# Side-chain changes in a minibinder against a YlxP-like protein

The binder covered a face of β-strands on a YlxP-like protein from Actinomycetota, from an adjoining helix to the target's C-terminal tail. It was a 64-residue minibinder with two helices joined by a loop.

Target sequence: MFCTIRLELELPYASSLKDKRQTLRSLKDRLRRRNVSVAECDNHDFWQRATLELAVAAVSRGAAEEKREEVRRMLLNYEELAILEWYEEFVKL

Starting binder: SKRREREKYARALPTAIRIAAQYLENREAGDPHVARQIPTLSYAIEKIAQYLRDHANDDDDDDQ

Predicted structure:
């Protein structure tokens, strides 16, 4: 099972591109340690907005859904971020 | 429907490719999580692309 997630995020307290970079680096490092693949889209120059794309491979739909929920909890615990949009796809490999 | 299922794969493919491309740019930084995830992304890209090729005409060919 392969799950992709596209996130549109707001960073309401970021005051510079440096602040945005530091926050996103922290999030990306945590995701990668949890075996979630992540890339940042570079088409946002607003330091208060970011687009992330995530991918998870798992042995089953249930395992993929558990990882998806872990990602959602992780994001909800970041006070520096708000989730504006969450688009997901589940496909069988 | 077969069209709706094919569209899920079509939406997933660009995401997998973009992550893999960005990981290849960062691979020389020595991050072991990035290096470990590249084979998984490569496999996913291959299987999704195969599905899309094998089902290119699902909208027009639901009968099989």
């Amino acid at each position: 099972m392969f799950c992709t997630i596209r996130l549109e995020l707001e960073l309401p307290y970021a005051s510079s591109l440096k602040d945005k970079r530091q926050t996103l680096r922290s999030l990306k490092d945590r995701l990668r340690r949890r075996n979630v693949s992540v890339a940042e889209c570079d088409n946002h120059d607003f330091w208060q907005r970011a687009t992330l794309e995530l991918a998870v491979a798992a042995v089953s739909r249930g395992a993929a859904e558990e990882k998806r929920e872990e990602v959602r909890r992780m994001l909800l615990n970041y006070e520096e971020l708000a989730i504006l949009e969450w688009y997901e796809e589940f496909v069988k490999l | 429907s077969k069209r709706r299922e094919r569209e899920k794969y079509a939406r997933a493919l660009p995401t997998a490719i973009r992550i893999a491309a960005q990981y290849l740019e960062n691979r020389e930084a020595g991050d072991p999580h990035v290096a470990r995830q590249i084979p998984t992304l490569s496999y996913a890209i291959e299987k999704i692309a195969q599905y899309l090729r094998d089902h290119a005409n699902d909208d027009d060919d639901d009968d099989q």

All structures were computed, and every statement about binding came from a prediction for the interface, not a measurement. Each trial changed binder residues in the template, the best design up to that point.

## Trial 1: tyrosine 43 to histidine

Tyr43, in the second helix, rested against target Leu93. The change was predicted to be neutral. Histidine only grazed Leu93, suggesting that this contact contributed little.

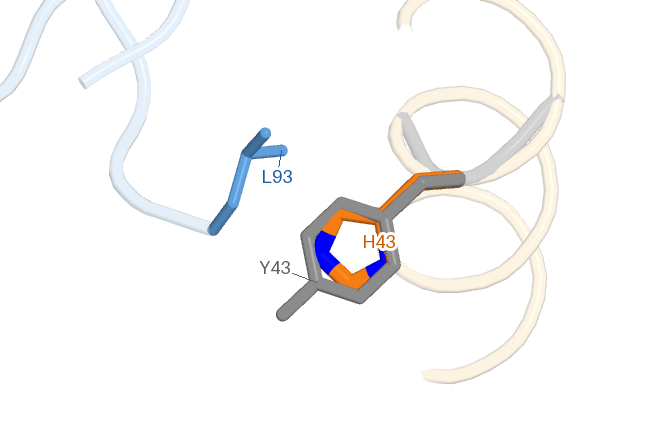
Tyrosine 43 to histidine beside target Leu93, with the old side chain gray, the new one orange and target residues blue. Each close-up shows one of several predicted models, with close polar atoms joined by dashes; the text counts only contacts that most of the models share.

## Trial 2: arginine 18 to tryptophan, aspartate 31 to glutamate, leucine 41 to asparagine, alanine 44 to glycine

First-helix Arg18 formed a salt bridge with target Glu53, and loop residue Asp31 lay near the like-charged target Asp29. In the second helix, Leu41 touched target Ser37, and Ala44 met target Phe2 and Leu93. Computed binding went down sharply, and no reliable pose emerged. Lost charge pairing, lost packing or a helix loosened by glycine could each have contributed.

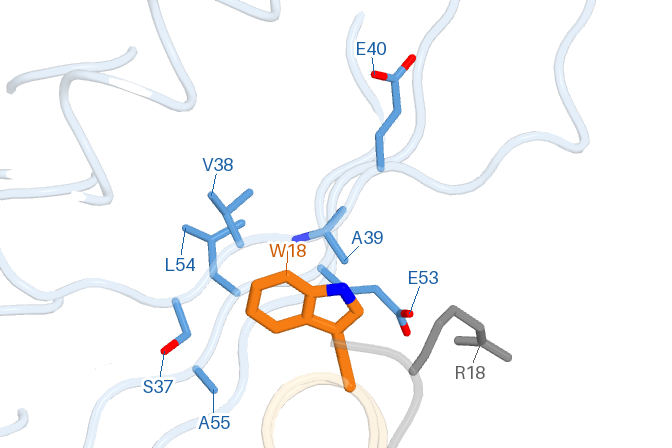
Arginine 18 to tryptophan, laid onto the earlier pose, near target Ser37 to Glu40 and Glu53 to Ala55.

## Trial 3: threonine 15 to valine

Thr15, in the first helix, lay against target Thr4 and Glu53 and hydrogen-bonded to the latter. Predicted affinity rose, and this variant became the template. Valine kept both contacts without the hydrogen bond. It has a methyl in place of threonine's hydroxyl, so the site probably favored a nonpolar group of similar size.

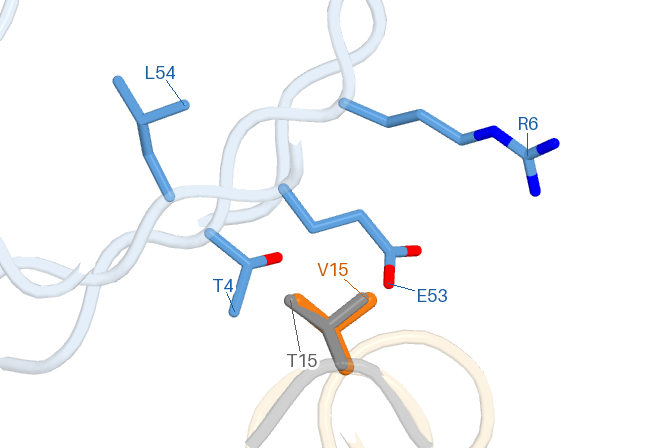
Threonine 15 to valine, with target Thr4, Arg6, Glu53 and Leu54.

## Trial 4: aspartate 59 to proline

Asp59, late in the second helix, had no lasting target contact. Computed binding was essentially unchanged. Proline made no contact either, and any helix disruption was probably too remote to matter.

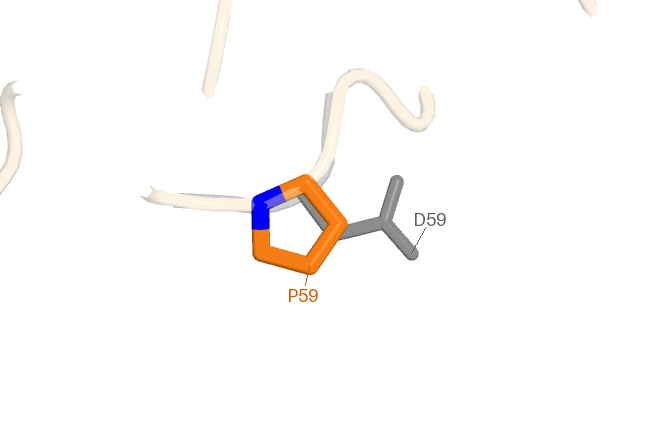
Aspartate 59 to proline, with no target residue nearby.

## Trial 5: alanine 12 to valine

Ala12, in the first helix, touched target Val91. The variant was predicted to bind about equally well and was not kept. Valine also reached target Phe2, Thr4 and Glu89, but wider contact alone brought no evident benefit.

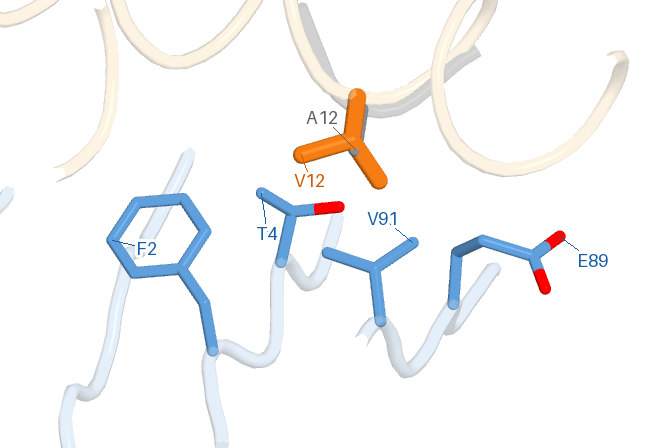
Alanine 12 to valine, with target Phe2, Thr4, Glu89 and Val91.

## Trial 6: arginine 11 to asparagine, valine 15 to histidine, glutamine 22 to leucine, glutamine 37 to threonine

Along the first helix, Arg11 paired with target Glu89, Val15 met target Thr4 and Glu53, and Gln22 hydrogen-bonded to the backbone of target Glu40. Second-helix Gln37 bonded to target Arg32 and Ser37. Predicted affinity fell steeply. The binder could not be placed with confidence, perhaps because crowding at position 15 compounded the loss of polar contacts.

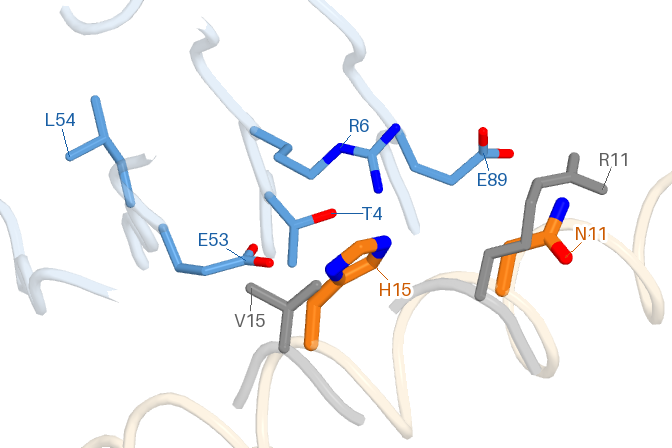
Valine 15 to histidine and arginine 11 to asparagine, with target Thr4, Glu53 and Glu89.

## Trial 7: leucine 41 to phenylalanine

Leu41 sat against target Ser37. By the model, the variant was far less likely to bind. Phenylalanine additionally reached target Phe2 and Ala55, while binder Gln37 lost its hydrogen bond to the target Arg32 backbone. The ring may have been too bulky for the helix to seat properly.

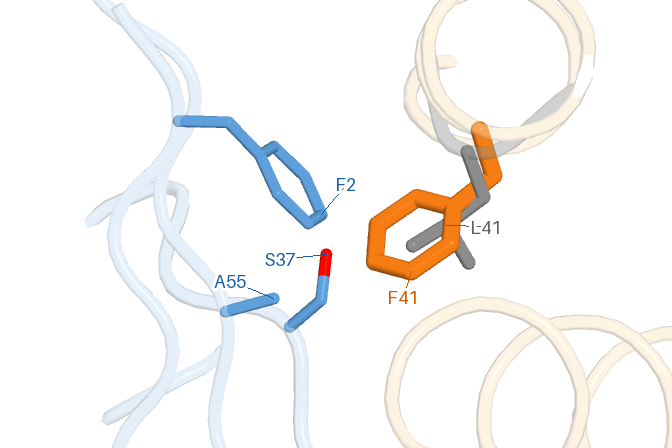
Leucine 41 to phenylalanine, with target Phe2, Ser37 and Ala55.

## Trial 8: alanine 20 to leucine, histidine 33 to tyrosine, glutamine 37 to asparagine, glutamate 46 to lysine

Ala20 and Glu46 made no stable target contact. His33, early in the second helix, leaned on target Arg32 and Arg33, and Gln37 bonded to target Arg32 and Ser37. Together the changes were predicted to be neutral. Tyrosine preserved histidine's contacts, while asparagine kept only the Ser37 hydrogen bond, suggesting that the bond to Arg32 was dispensable.

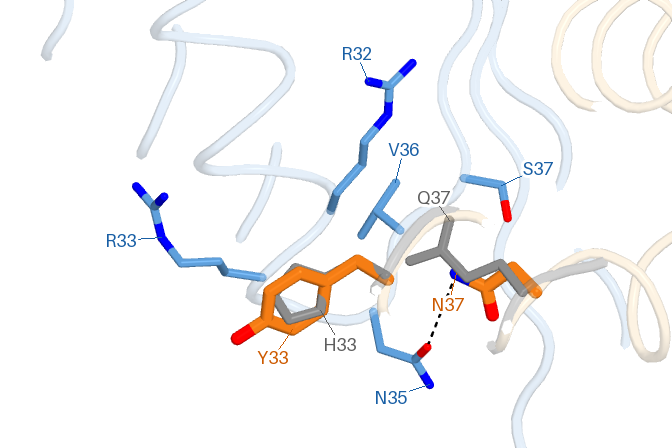
Glutamine 37 to asparagine and histidine 33 to tyrosine, with target Arg32, Arg33 and Ser37.

## Trial 9: alanine 12 to valine, alanine 20 to arginine, arginine 27 to glycine, histidine 33 to aspartate

Ala12 touched target Val91, and His33 touched target Arg32 and Arg33. First-helix Ala20 and loop residue Arg27 had no regular target partner. Computed binding went up, and all four changes entered the template.

Val12 again spanned target Phe2, Thr4, Glu89 and Val91, Asp33 touched only target Arg32, and Arg20 and Gly27 stayed free of the target. Because Val12 alone had been neutral, the gain presumably needed at least one other change. Less positive charge near the target's arginines may have helped, but this was not isolated.

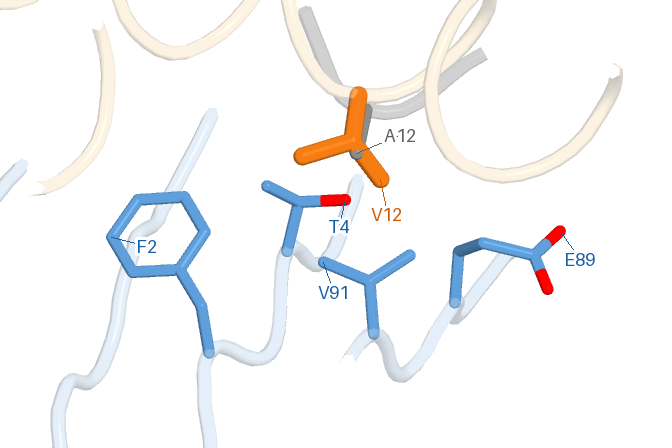
Alanine 12 to valine among target Phe2, Thr4, Glu89 and Val91.

## Trial 10: asparagine 26 to arginine

Asn26 ended the first helix without a persistent target contact. Predicted affinity held level. Arginine likewise found no partner.

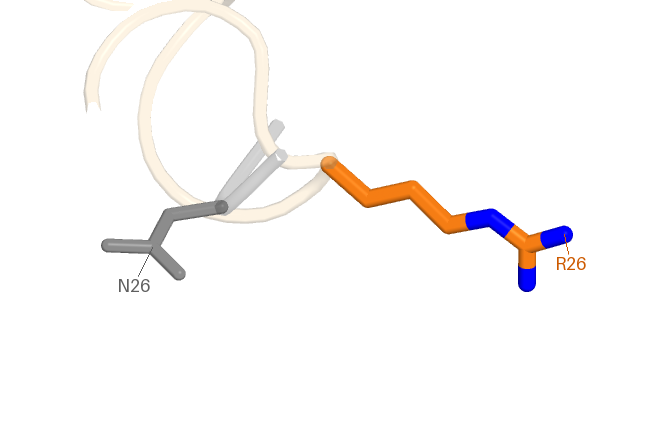
Asparagine 26 to arginine, with no target residue nearby.

## Trial 11: lysine 8 to glycine, arginine 11 to tyrosine, aspartate 33 to asparagine, lysine 47 to isoleucine

Lys8 touched target Glu89, with which Arg11 formed a salt bridge. Asp33 met target Arg32, and Lys47 met target Leu93. Computed binding stayed about the same. Gly8 made only glancing contact, Tyr11 lay against target Tyr87 and Glu89, Asn33 touched target Arg32 and Arg33, and Ile47 retained target Leu93. Either the salt bridge mattered little or new packing offset its loss.

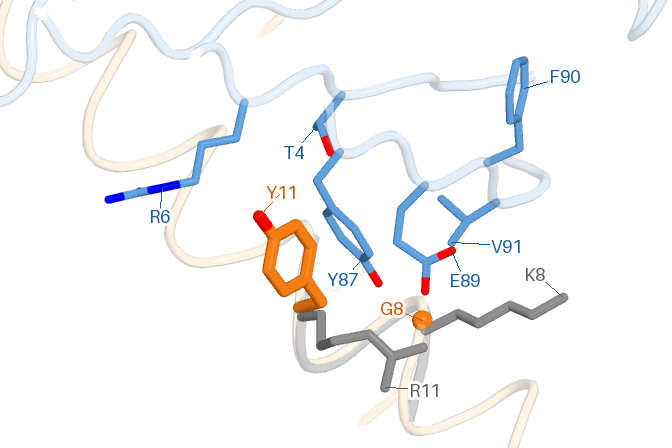
Arginine 11 to tyrosine and lysine 8 to glycine, with target Tyr87, Glu89 and Val91.

## Trial 12: aspartate 59 to proline

In the current template, Asp59 still lay clear of the target. The change was again predicted to be neutral, with proline also outside the interface.

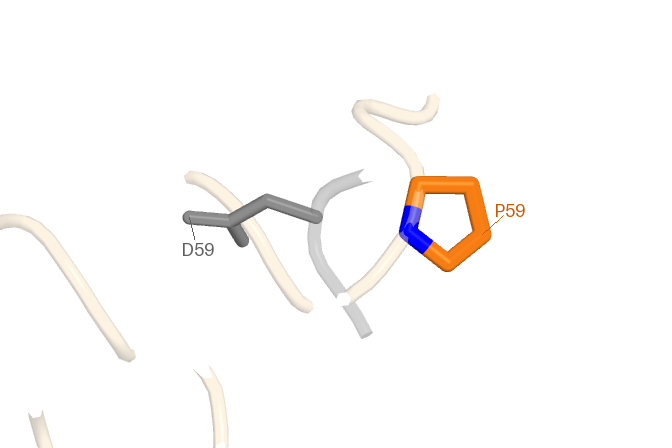
Aspartate 59 to proline, with no target residue close enough to draw.

## Trial 13: glutamine 37 to histidine

Gln37 hydrogen-bonded to target Ser37 and the target Arg32 backbone. This variant was predicted to bind worse. Histidine kept both bonds and added contacts with target Asn35 and Val36, while binder Arg36 gained a bond to the same backbone. These contacts did not explain the decline.

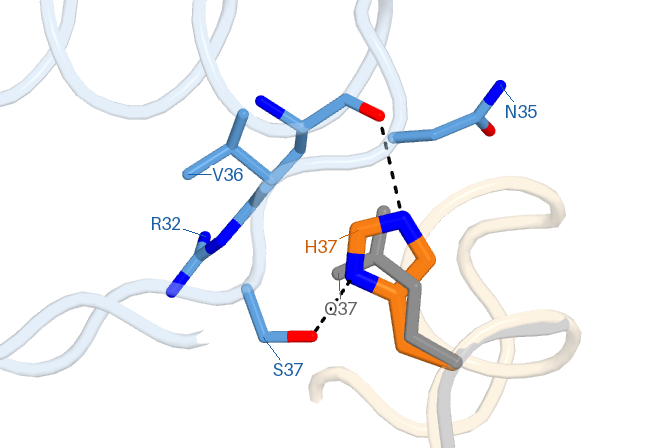
Glutamine 37 to histidine, with target Arg32, Asn35, Val36 and Ser37.

## Trial 14: isoleucine 19 to glutamate, arginine 36 to histidine, glutamine 37 to lysine, tyrosine 43 to aspartate

First-helix Ile19 nestled against two target strands, at Ser37 to Ala39 and Glu53 to Ala55. Arg36 brushed target Arg32 and Asn35, Gln37 bonded to target Arg32 and Ser37, and Tyr43 met target Leu93. The combination was predicted to be strongly deleterious and gave no dependable pose. Burying a negative charge beside target Glu53 was a plausible cause, although the other changes may have contributed.

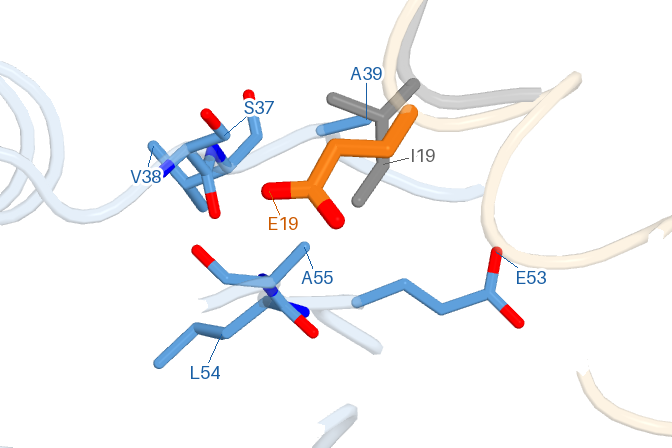
Isoleucine 19 to glutamate, laid onto the earlier pose, with target Ser37 to Ala39 and Glu53 to Ala55.

## Trial 15: arginine 18 to leucine

Arg18 formed a salt bridge with target Glu53. Predicted affinity hardly moved. Leucine lay against target Ala39 and Glu53, possibly compensating for the bridge and for losses elsewhere, including binder Tyr23's hydrogen bond to target Arg32.

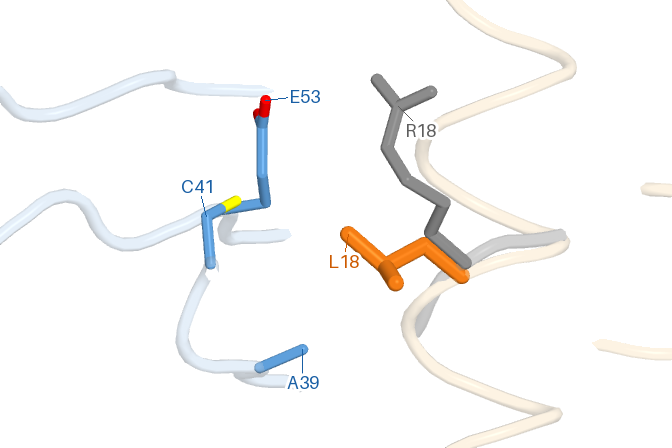
Arginine 18 to leucine, with target Ala39, Cys41 and Glu53.

## Trial 16: arginine 18 to tyrosine

The template still carried Arg18, paired with target Glu53. By the model, the variant was about as likely to bind. Tyrosine reached target Ala39, Glu40 and Cys41 and hydrogen-bonded to the Glu40 backbone, while binder Gln22 lost its bond there. The exchange appeared roughly even.

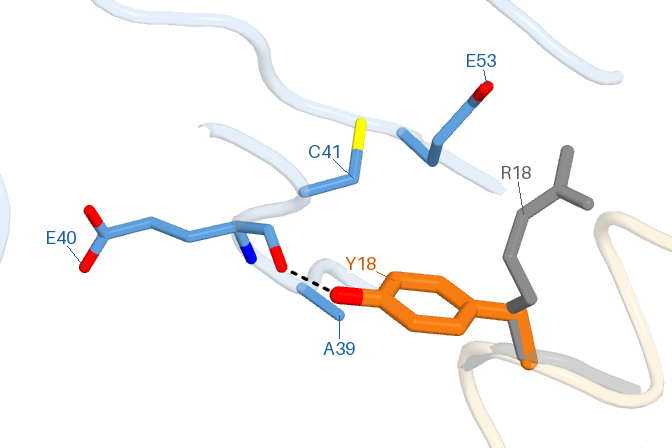
Arginine 18 to tyrosine, with target Ala39, Glu40, Cys41 and Glu53.

## Trial 17: tyrosine 9 to histidine, glutamate 28 to arginine, valine 34 to isoleucine, alanine 44 to glutamate

First-helix Tyr9 covered target Val91 and Lys92, bonding to the latter's backbone. Loop residue Glu28 formed a salt bridge with target Arg32, which binder Val34 also touched, and Ala44 met target Phe2 and Leu93. Computed binding went down greatly.

The pose shifted: His9 moved to target Leu93, Arg28 had no partner, Ile34 met target Asn35, and Glu44 scarcely reached target Phe2. Reversing the loop charge and placing glutamate against a nonpolar patch were both plausible causes.

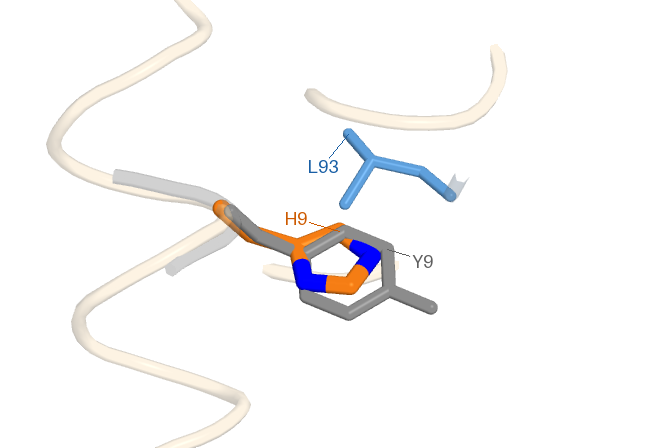
Tyrosine 9 to histidine near target Leu93, with the old binder laid onto the new pose.

## Trial 18: glutamine 37 to alanine

Gln37 linked target Ser37 and the target Arg32 backbone through hydrogen bonds. Its shortening was predicted to be neutral. Alanine only skimmed target Ser37, but binder Arg36 took up a bond to that backbone, perhaps compensating.

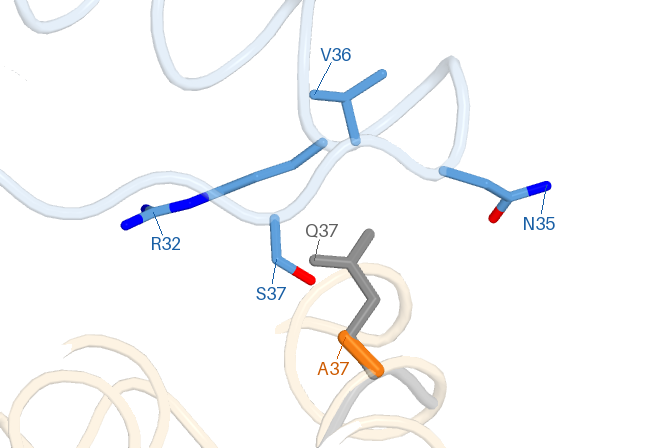
Glutamine 37 to alanine, with target Arg32, Asn35, Val36 and Ser37.

## The resulting design and the target's preferences

The best design was the template from trial 9, which was predicted to bind better than the start. It carried Val12, Val15, Arg20, Gly27 and Asp33, and its interface was modelled with confidence.

Final binder: SKRREREKYARVLPVAIRIRAQYLENGEAGDPDVARQIPTLSYAIEKIAQYLRDHANDDDDDDQ

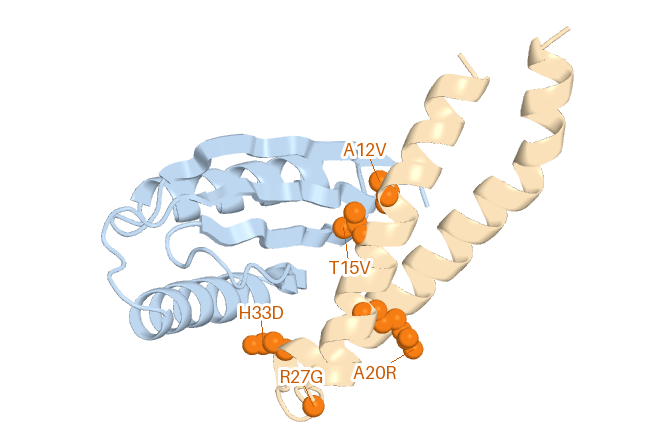
The final complex, with the target pale blue, the binder pale orange and side chains differing from the start as orange spheres.

The predictions favored a compact nonpolar face against the target's strands, formed by binder Val12, Val15, Ala16 and Ile19. Only valine at position 15 was shown to improve computed binding by itself. Binder Leu41, Ala44 and Ile48 extended this face over target Ser37, Phe2 and Leu93. Around it, binder Tyr9, Gln22 and Tyr23 bonded to the target backbone and Glu28 paired with target Arg32, although none was tested alone.

The predictions tolerated varied side chains at binder positions 8, 11, 18, 33 and 47, and smaller ones at 37. They disfavored phenylalanine at 41 and histidine at 37, despite the added contacts, as well as combinations that put histidine at 15 or a negative charge at 19 or 44.